# Substitutions in a minibinder against MsrB

The target is peptide methionine sulfoxide reductase MsrB.

Target sequence: MSKKNLDHLSEEQRYVTQEKGTEAPFTGELLHNKESGTYQCVCCGADLFSSDTKFDSGTGWPSFYDVMSSTAVKVEVDHSHGMVRQEVLCGSCNAHLGHVFNDGPDPTGLRYCINSLSLEFEKD

Starting binder sequence: GRRARRMRRLLREIRRIARRLREPEIERLVDRIERRVERFIAAGGNVSMAERLEMERGLNALAQYEPEFADPVAEILELAR

Predicted complex (target, then binder):
Amino acid sequence: MSKKNLDHLSEEQRYVTQEKGTEAPFTGELLHNKESGTYQCVCCGADLFSSDTKFDSGTGWPSFYDVMSSTAVKVEVDHSHGMVRQEVLCGSCNAHLGHVFNDGPDPTGLRYCINSLSLEFEKD
Amino acid sequence: GRRARRMRRLLREIRRIARRLREPEIERLVDRIERRVERFIAAGGNVSMAERLEMERGLNALAQYEPEFADPVAEILELAR
């Protein structure tokens, strides 16, 4: 796939998705969103998470216990900040989304901790 | 001052959480965060943009890794504005 078009992104969205930045906790527009719908990659529009898997983690970032499909995201090892974490990337365009942890709820035990700035929400 | 005392109290809370978790990686990150926040305090907030961003990124990484850190991290970030 050739270079993606990022002209629609704000500077903060580019920082998060292209430079592996993290938005400050409790600042994300989608953190408290309770509407039914689909969370999509802000960069390429791919479907990433369903509202059905969103939960309140208390962390200050949107949290999901599962992905939209087995190919929606990629997971890679991240050694930044002297910790070993699992980075979550968009499966289609490799945009940085956030990280996944093993302290999540049933049924998966997973917590996808995702930057609101990496997402766009399609209601319904 | 008052802001500095509050920030130091929040660092102590962060350290208490880290000790309860007993994870060496978290404790090492907390060590680095304490040094950066103390430098910020000592400089009266007069640090470079790069130094400010490193402090903020470390605090954010801590809160992402363990939810218990979210509130004290958010408060330190607010005080550091």

All structures and changes in binding described here come from computation, not experiment.

## 1. R to S at position 32

Problem: The starting binder, our first reference, has no reliable placement on MsrB, so its contacts are unknown. What does R to S at position 32, in helix 2, do?

Solution: The substitution is predicted to be neutral, and the reference stays. Placement remains uncertain, leaving no contacts to interpret.

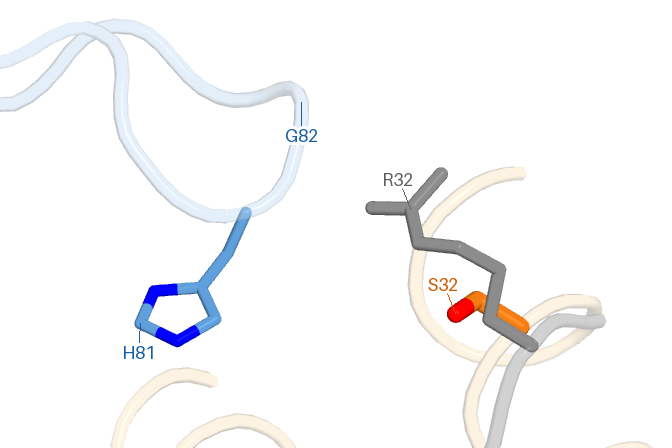
R to S at position 32, with the old side chain gray, the new one orange, and target H81 and G82 blue. Only one of the repeated predictions is pictured each time, with dashes for its possible hydrogen bonds; the description keeps to bonds found in a majority of the models.

## 2. Q to L at position 64

Problem: Binder Q64, in helix 3, likewise has no assignable partners. How does Q to L at position 64 fare?

Solution: Predicted binding is weaker, so Q64 stays. Leucine gives up the amide's ability to hydrogen bond, but without a dependable structure the cause is open.

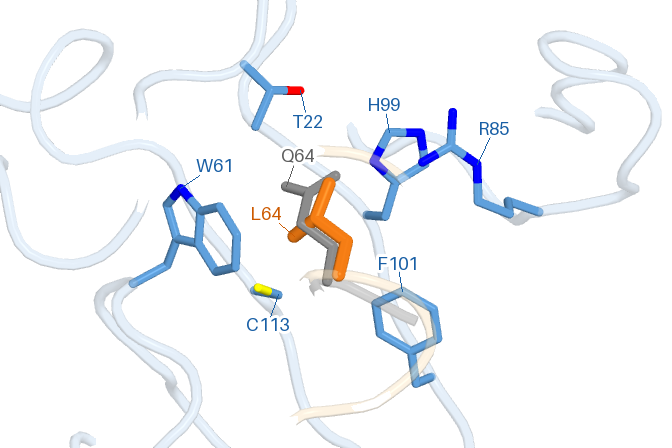
Q to L at position 64, with target W61, R85, H99 and F101.

## 3. Y to P at position 65

Problem: Binder Y65 lies in the loop between helices 3 and 4, its contacts also undefined. What follows from Y to P at position 65?

Solution: The result is a predicted gain, and this variant becomes the reference. The binder now takes a well-defined position, with P65 against target F101. Proline restricts the backbone and may hold the neighboring helices in a suitable arrangement.

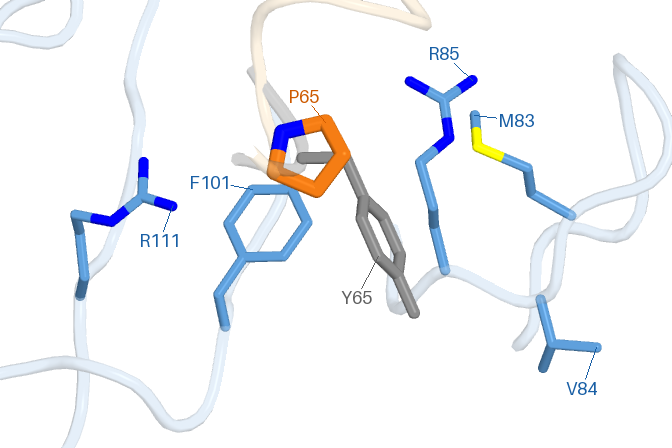
Y to P at position 65, with target M83, R85 and F101.

## 4. L to I at position 29

Problem: Binder L29, in helix 2, rests against target M83. Does L to I at position 29 matter?

Solution: It is predicted to be deleterious, and L29 stays. Isoleucine touches target G82 and M83, and binder R57 gains contact with target H81. However, binder E25 leaves M83, and binder R32 loses its hydrogen bond to the H81 backbone. Moving the side chain's branch may shift helix 2 along this target loop.

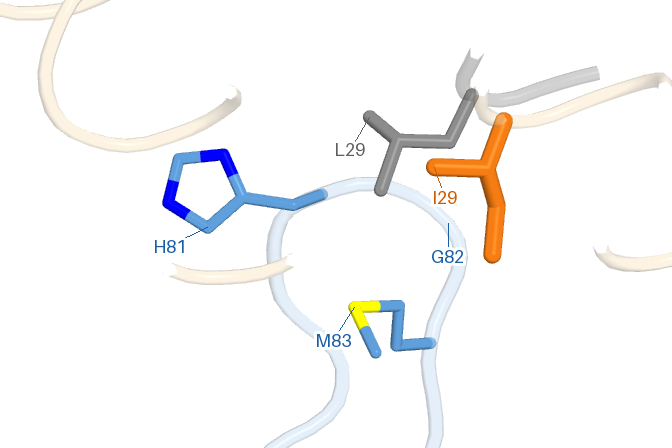
L to I at position 29, with target H81, G82 and M83.

## 5. Q to I at position 64

Problem: Binder Q64 now lies against target W61 and F101 and hydrogen bonds to target R85 and H99, while its backbone bonds to target R111. What about Q to I at position 64?

Solution: This is predicted to destabilize the complex and is set aside. The binder docks differently, with I64 against target T22, W61 and F101. The hydrogen bonds are gone, suggesting that nonpolar contact cannot replace them.

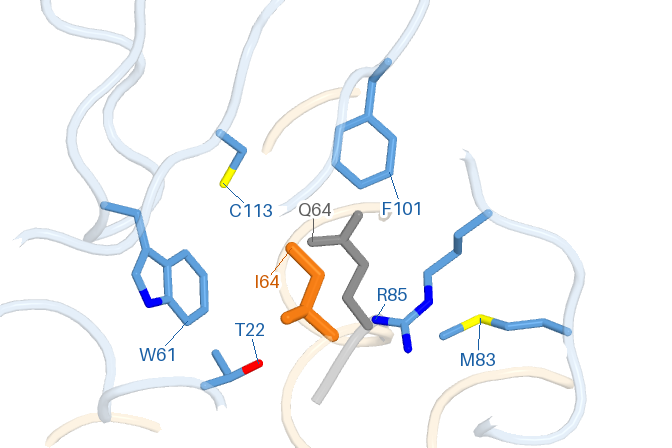
Q to I at position 64, with the old binder overlaid on the new placement, beside target T22, W61 and F101.

## 6. R to Y at position 57

Problem: Binder R57, in helix 3, touches target Y15 and hydrogen bonds to it. How does the complex respond to R to Y at position 57?

Solution: There is a large predicted loss, so the reference stands. The variant cannot be placed reliably; perhaps a rigid ring does not fit where flexible arginine does.

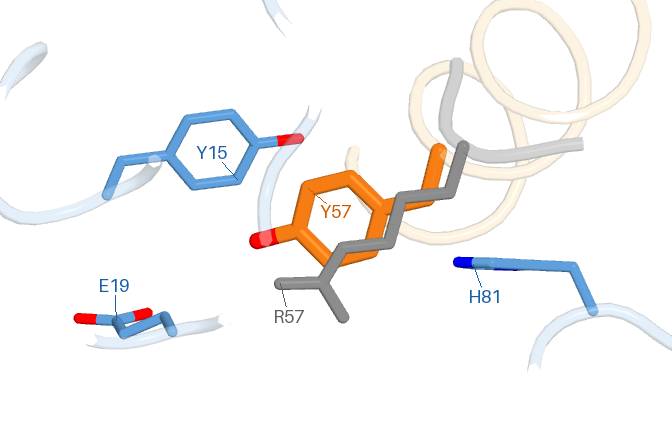
R to Y at position 57, with target Y15, E19 and H81.

## 7. A to Y at position 70

Problem: Binder A70, in helix 4, meets target F26 and T59. What should we expect from A to Y at position 70?

Solution: Predicted binding is much weaker, and A70 is retained. No clear binding arrangement emerges. Tyrosine probably needs more room than this close approach offers.

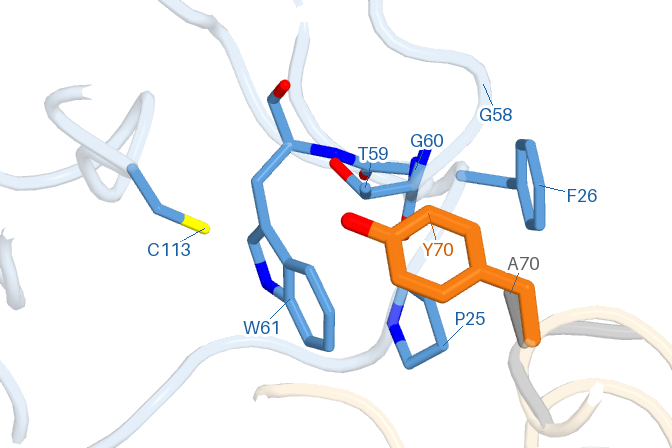
A to Y at position 70, overlaid on the reference complex, with target F26 and T59.

## 8. E to D at position 25

Problem: Binder E25, in helix 2, contacts target M83. What happens when E to D at position 25 shortens the side chain but keeps its charge?

Solution: Predicted binding is about the same, and the reference is unchanged. Aspartate only grazes target G82 and M83, which suggests that the glutamate contact contributes little.

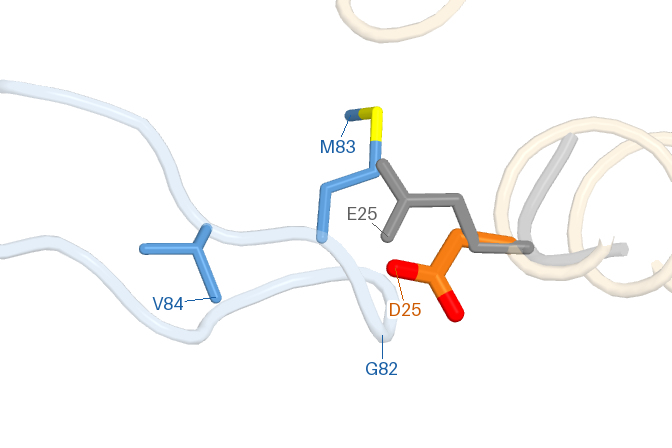
E to D at position 25, with target G82, M83 and V84.

## 9. N to H at position 60

Problem: Binder N60, in helix 3, touches target T22 and W61 and hydrogen bonds to the T22 backbone. What is the effect of N to H at position 60?

Solution: It is predicted to be strongly deleterious, so N60 stays. The binder's placement becomes uncertain. Histidine can hydrogen bond too, but its larger ring may not reproduce the amide's geometry.

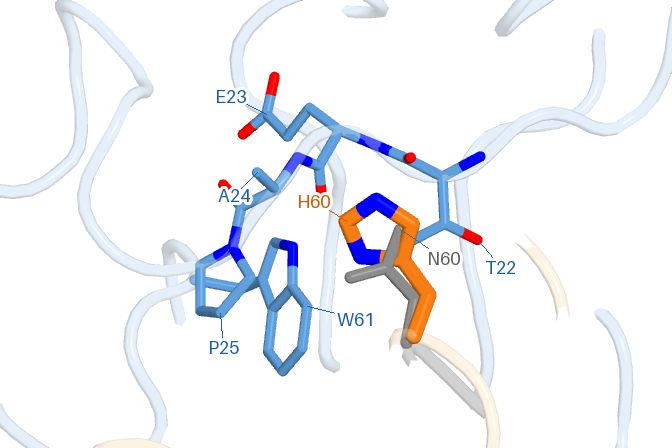
N to H at position 60, overlaid on the reference complex, with target T22 and W61.

## 10. V to M at position 73

Problem: Binder V73, in helix 4, sits against target P25. How does V to M at position 73 compare?

Solution: A large predicted loss leaves V73 in place. The variant has no dependable docking geometry. Compact valine plausibly fits against the proline ring where longer methionine would crowd it.

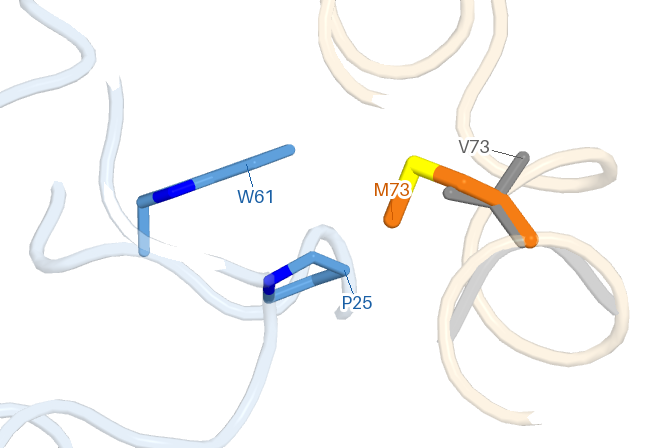
V to M at position 73, overlaid on the reference complex, with target P25 and W61.

## 11. L to R at position 53

Problem: Binder L53, in helix 3, leans on target Y15. What comes of adding a charge with L to R at position 53?

Solution: Predicted binding is much stronger, and R53 joins P65 in the reference. Arginine also lies against Y15, so the contacts alone do not explain the gain. Its positive charge may complement the target's nearby E11 and E19.

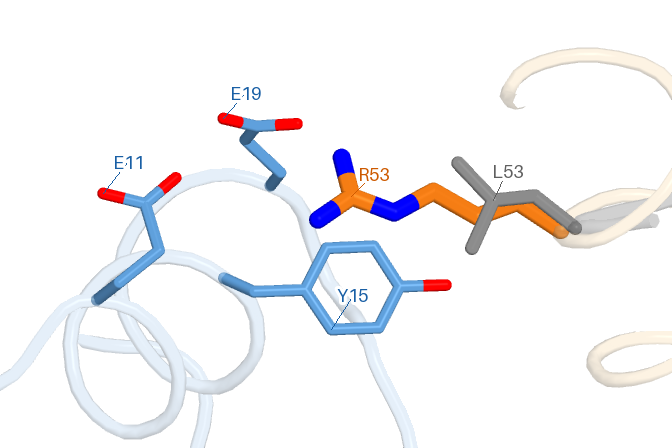
L to R at position 53, with target E11, Y15 and E19.

## 12. A to L at position 70

Problem: Binder A70 still contacts target F26 and T59. What does A to L at position 70 do?

Solution: It is predicted to destabilize the complex greatly, and A70 stays. As with tyrosine, the binder loses its defined placement. Two chemically different large side chains give the same result, pointing to size as the likely limit.

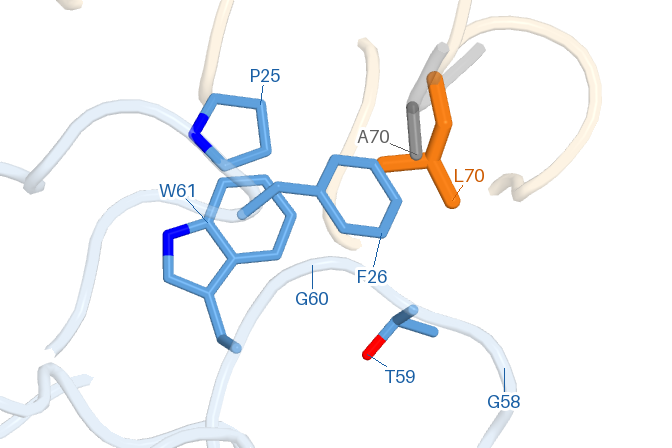
A to L at position 70, with target F26 and T59.

## 13. P to Y at position 65

Problem: Binder P65 touches target F101. With binder R53 present, what happens on reverting P to Y at position 65?

Solution: The reversal brings a predicted loss, so proline is kept. Tyrosine reaches target M83, R85 and F101, but binder Q64 loses its hydrogen bond to target H99. Proline may help position its neighbor, which could matter more than touching additional residues.

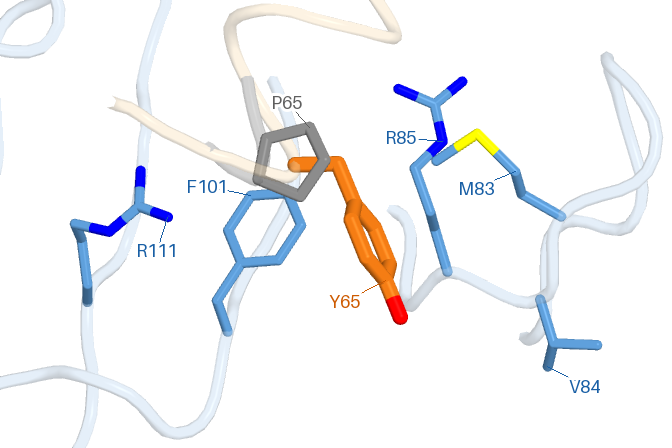
P to Y at position 65, with target M83, R85 and F101.

## 14. L to P at position 29

Problem: Binder L29 contacts target M83 from within helix 2. How does L to P at position 29 turn out?

Solution: Predicted binding is weaker, and leucine remains. Proline touches target G82 and M83. Binder R32 now rests on target H81 but loses the bond to its backbone, and binder A70 parts from target T59. Proline may distort the helix, and both substitutions here lose the R32 bond, suggesting a shared cause.

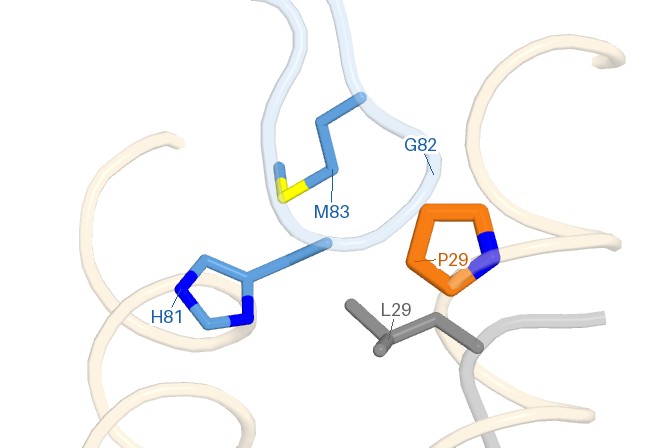
L to P at position 29, with target H81, G82 and M83.

## 15. A to E at position 61

Problem: Binder A61, in helix 3, lies against target H81. What results from A to E at position 61?

Solution: The predicted loss is large, and A61 is kept. No reliable complex emerges. Glutamate may crowd H81 or bury a charge, though this variant cannot separate the two effects.

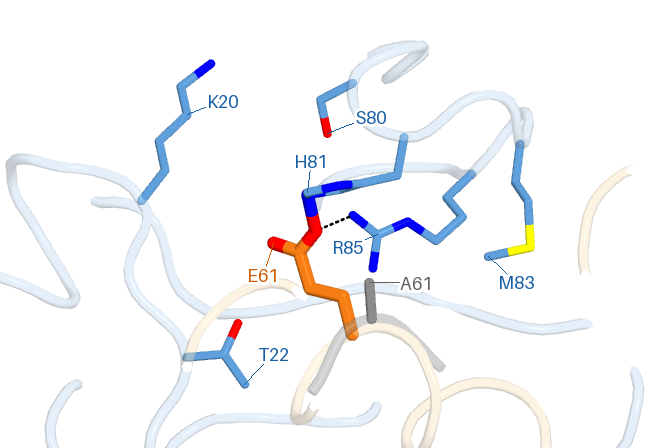
A to E at position 61, with target H81, M83 and R85.

## 16. R to H at position 53

Problem: Binder R53 lies alongside target Y15. Where does R to H at position 53 lead?

Solution: The substitution is predicted to be deleterious, so arginine stays. Histidine maintains contact with Y15, and binder Q64 adds packing against target H99. Being shorter and mostly uncharged, histidine probably complements the nearby acidic residues less well.

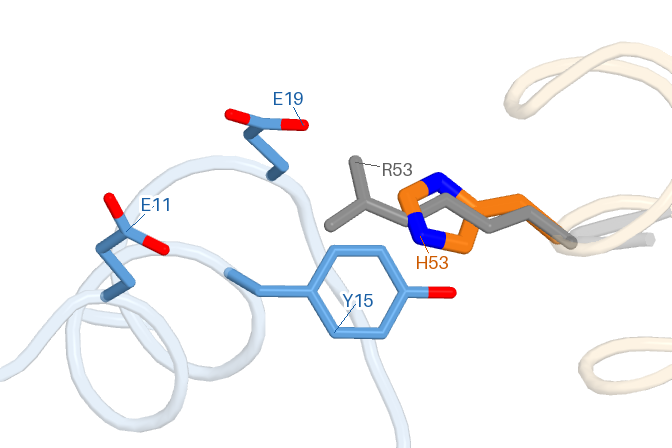
R to H at position 53, with target E11, Y15 and E19.

## 17. Q to N at position 64

Problem: Binder Q64 contacts target W61 and F101 and bonds to target R85, H99 and, through its own backbone, R111. What if Q to N at position 64 puts the amide on a shorter stem?

Solution: Predicted binding is far weaker, and Q64 remains. The variant has no trustworthy placement. Together with the leucine and isoleucine results, this suggests that the site needs both glutamine's polarity and its reach.

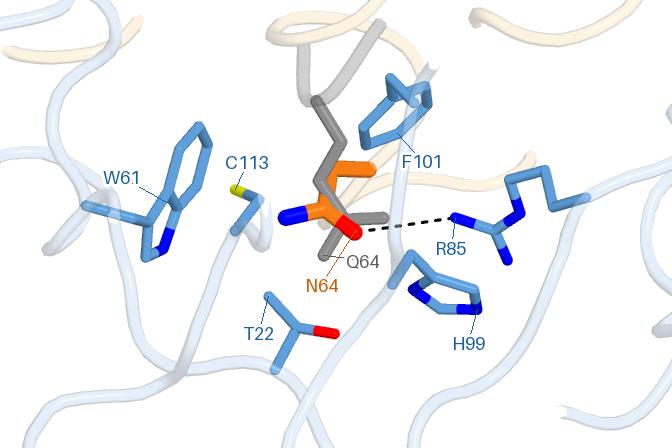
Q to N at position 64, with target W61, R85, H99 and F101.

## 18. R to S at position 57

Problem: Binder R57 touches and hydrogen bonds to target Y15, and also bonds to the backbone of target E19. What does R to S at position 57 bring?

Solution: It is predicted to be beneficial, and the variant becomes the reference. Serine trades those contacts for a hydrogen bond to target H81. Given the tyrosine result, a small polar group may fit best here, and it may also relieve repulsion from binder R53.

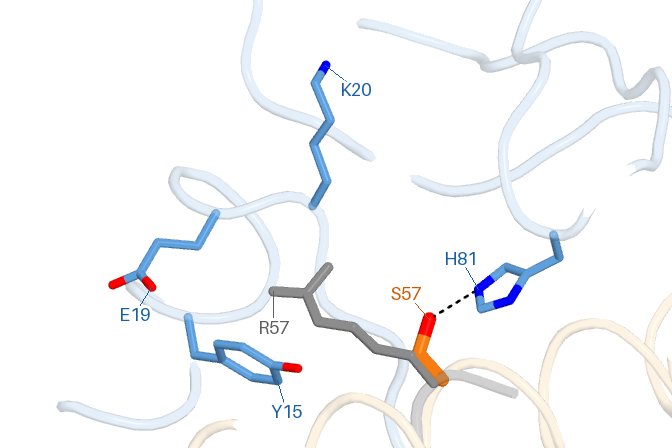
R to S at position 57, with target Y15, E19 and H81.

## What MsrB wants from a binder

The best design combines Y to P at position 65, L to R at position 53 and R to S at position 57. Its predicted binding is much stronger than the starting binder's, and its modelled interface is well defined.

Final binder sequence: GRRARRMRRLLREIRRIARRLREPEIERLVDRIERRVERFIAAGGNVSMAERREMESGLNALAQPEPEFADPVAEILELAR

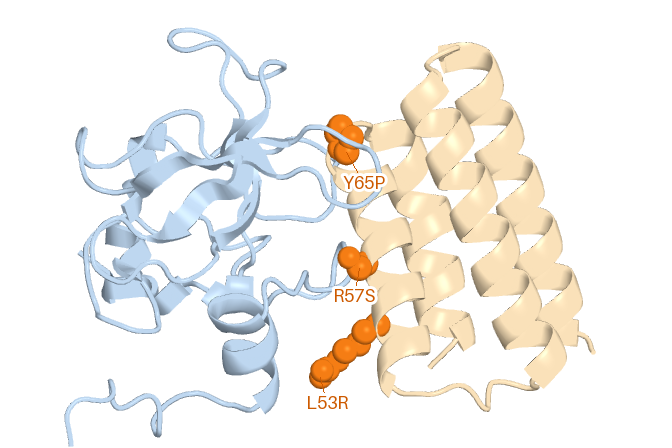
The whole final complex, with the target pale blue, the binder pale orange, and side chains that differ from the start as orange spheres.

The predictions favor an interface centered on binder helix 3. Glutamine at 64 lies against target W61 and F101 while bonding to R85 and H99, and asparagine at 60 bonds to the target T22 backbone. Serine at 57 bonds to target H81. Arginine at 53 contacts target Y15 and, in the final model, forms a salt bridge with E19.

Around this center, the predictions favor proline in the loop at 65 and leucine at 29, both against target M83, with binder R32 bonded to the target H81 backbone. Close approaches suit compact nonpolar residues: alanine at 61 against target H81, alanine at 70 against F26 and T59, and valine at 73 against P25. Binder A63, P67, A74 and L77 also touch the target but are untested.

The predictions argue against larger side chains at 60, 61, 70 and 73, tyrosine at 57 or 65, leucine or histidine at 53, isoleucine or proline at 29, and a shorter or nonpolar residue at 64. Across these variants, fit and well-placed polar groups appear to count for more than additional contacts.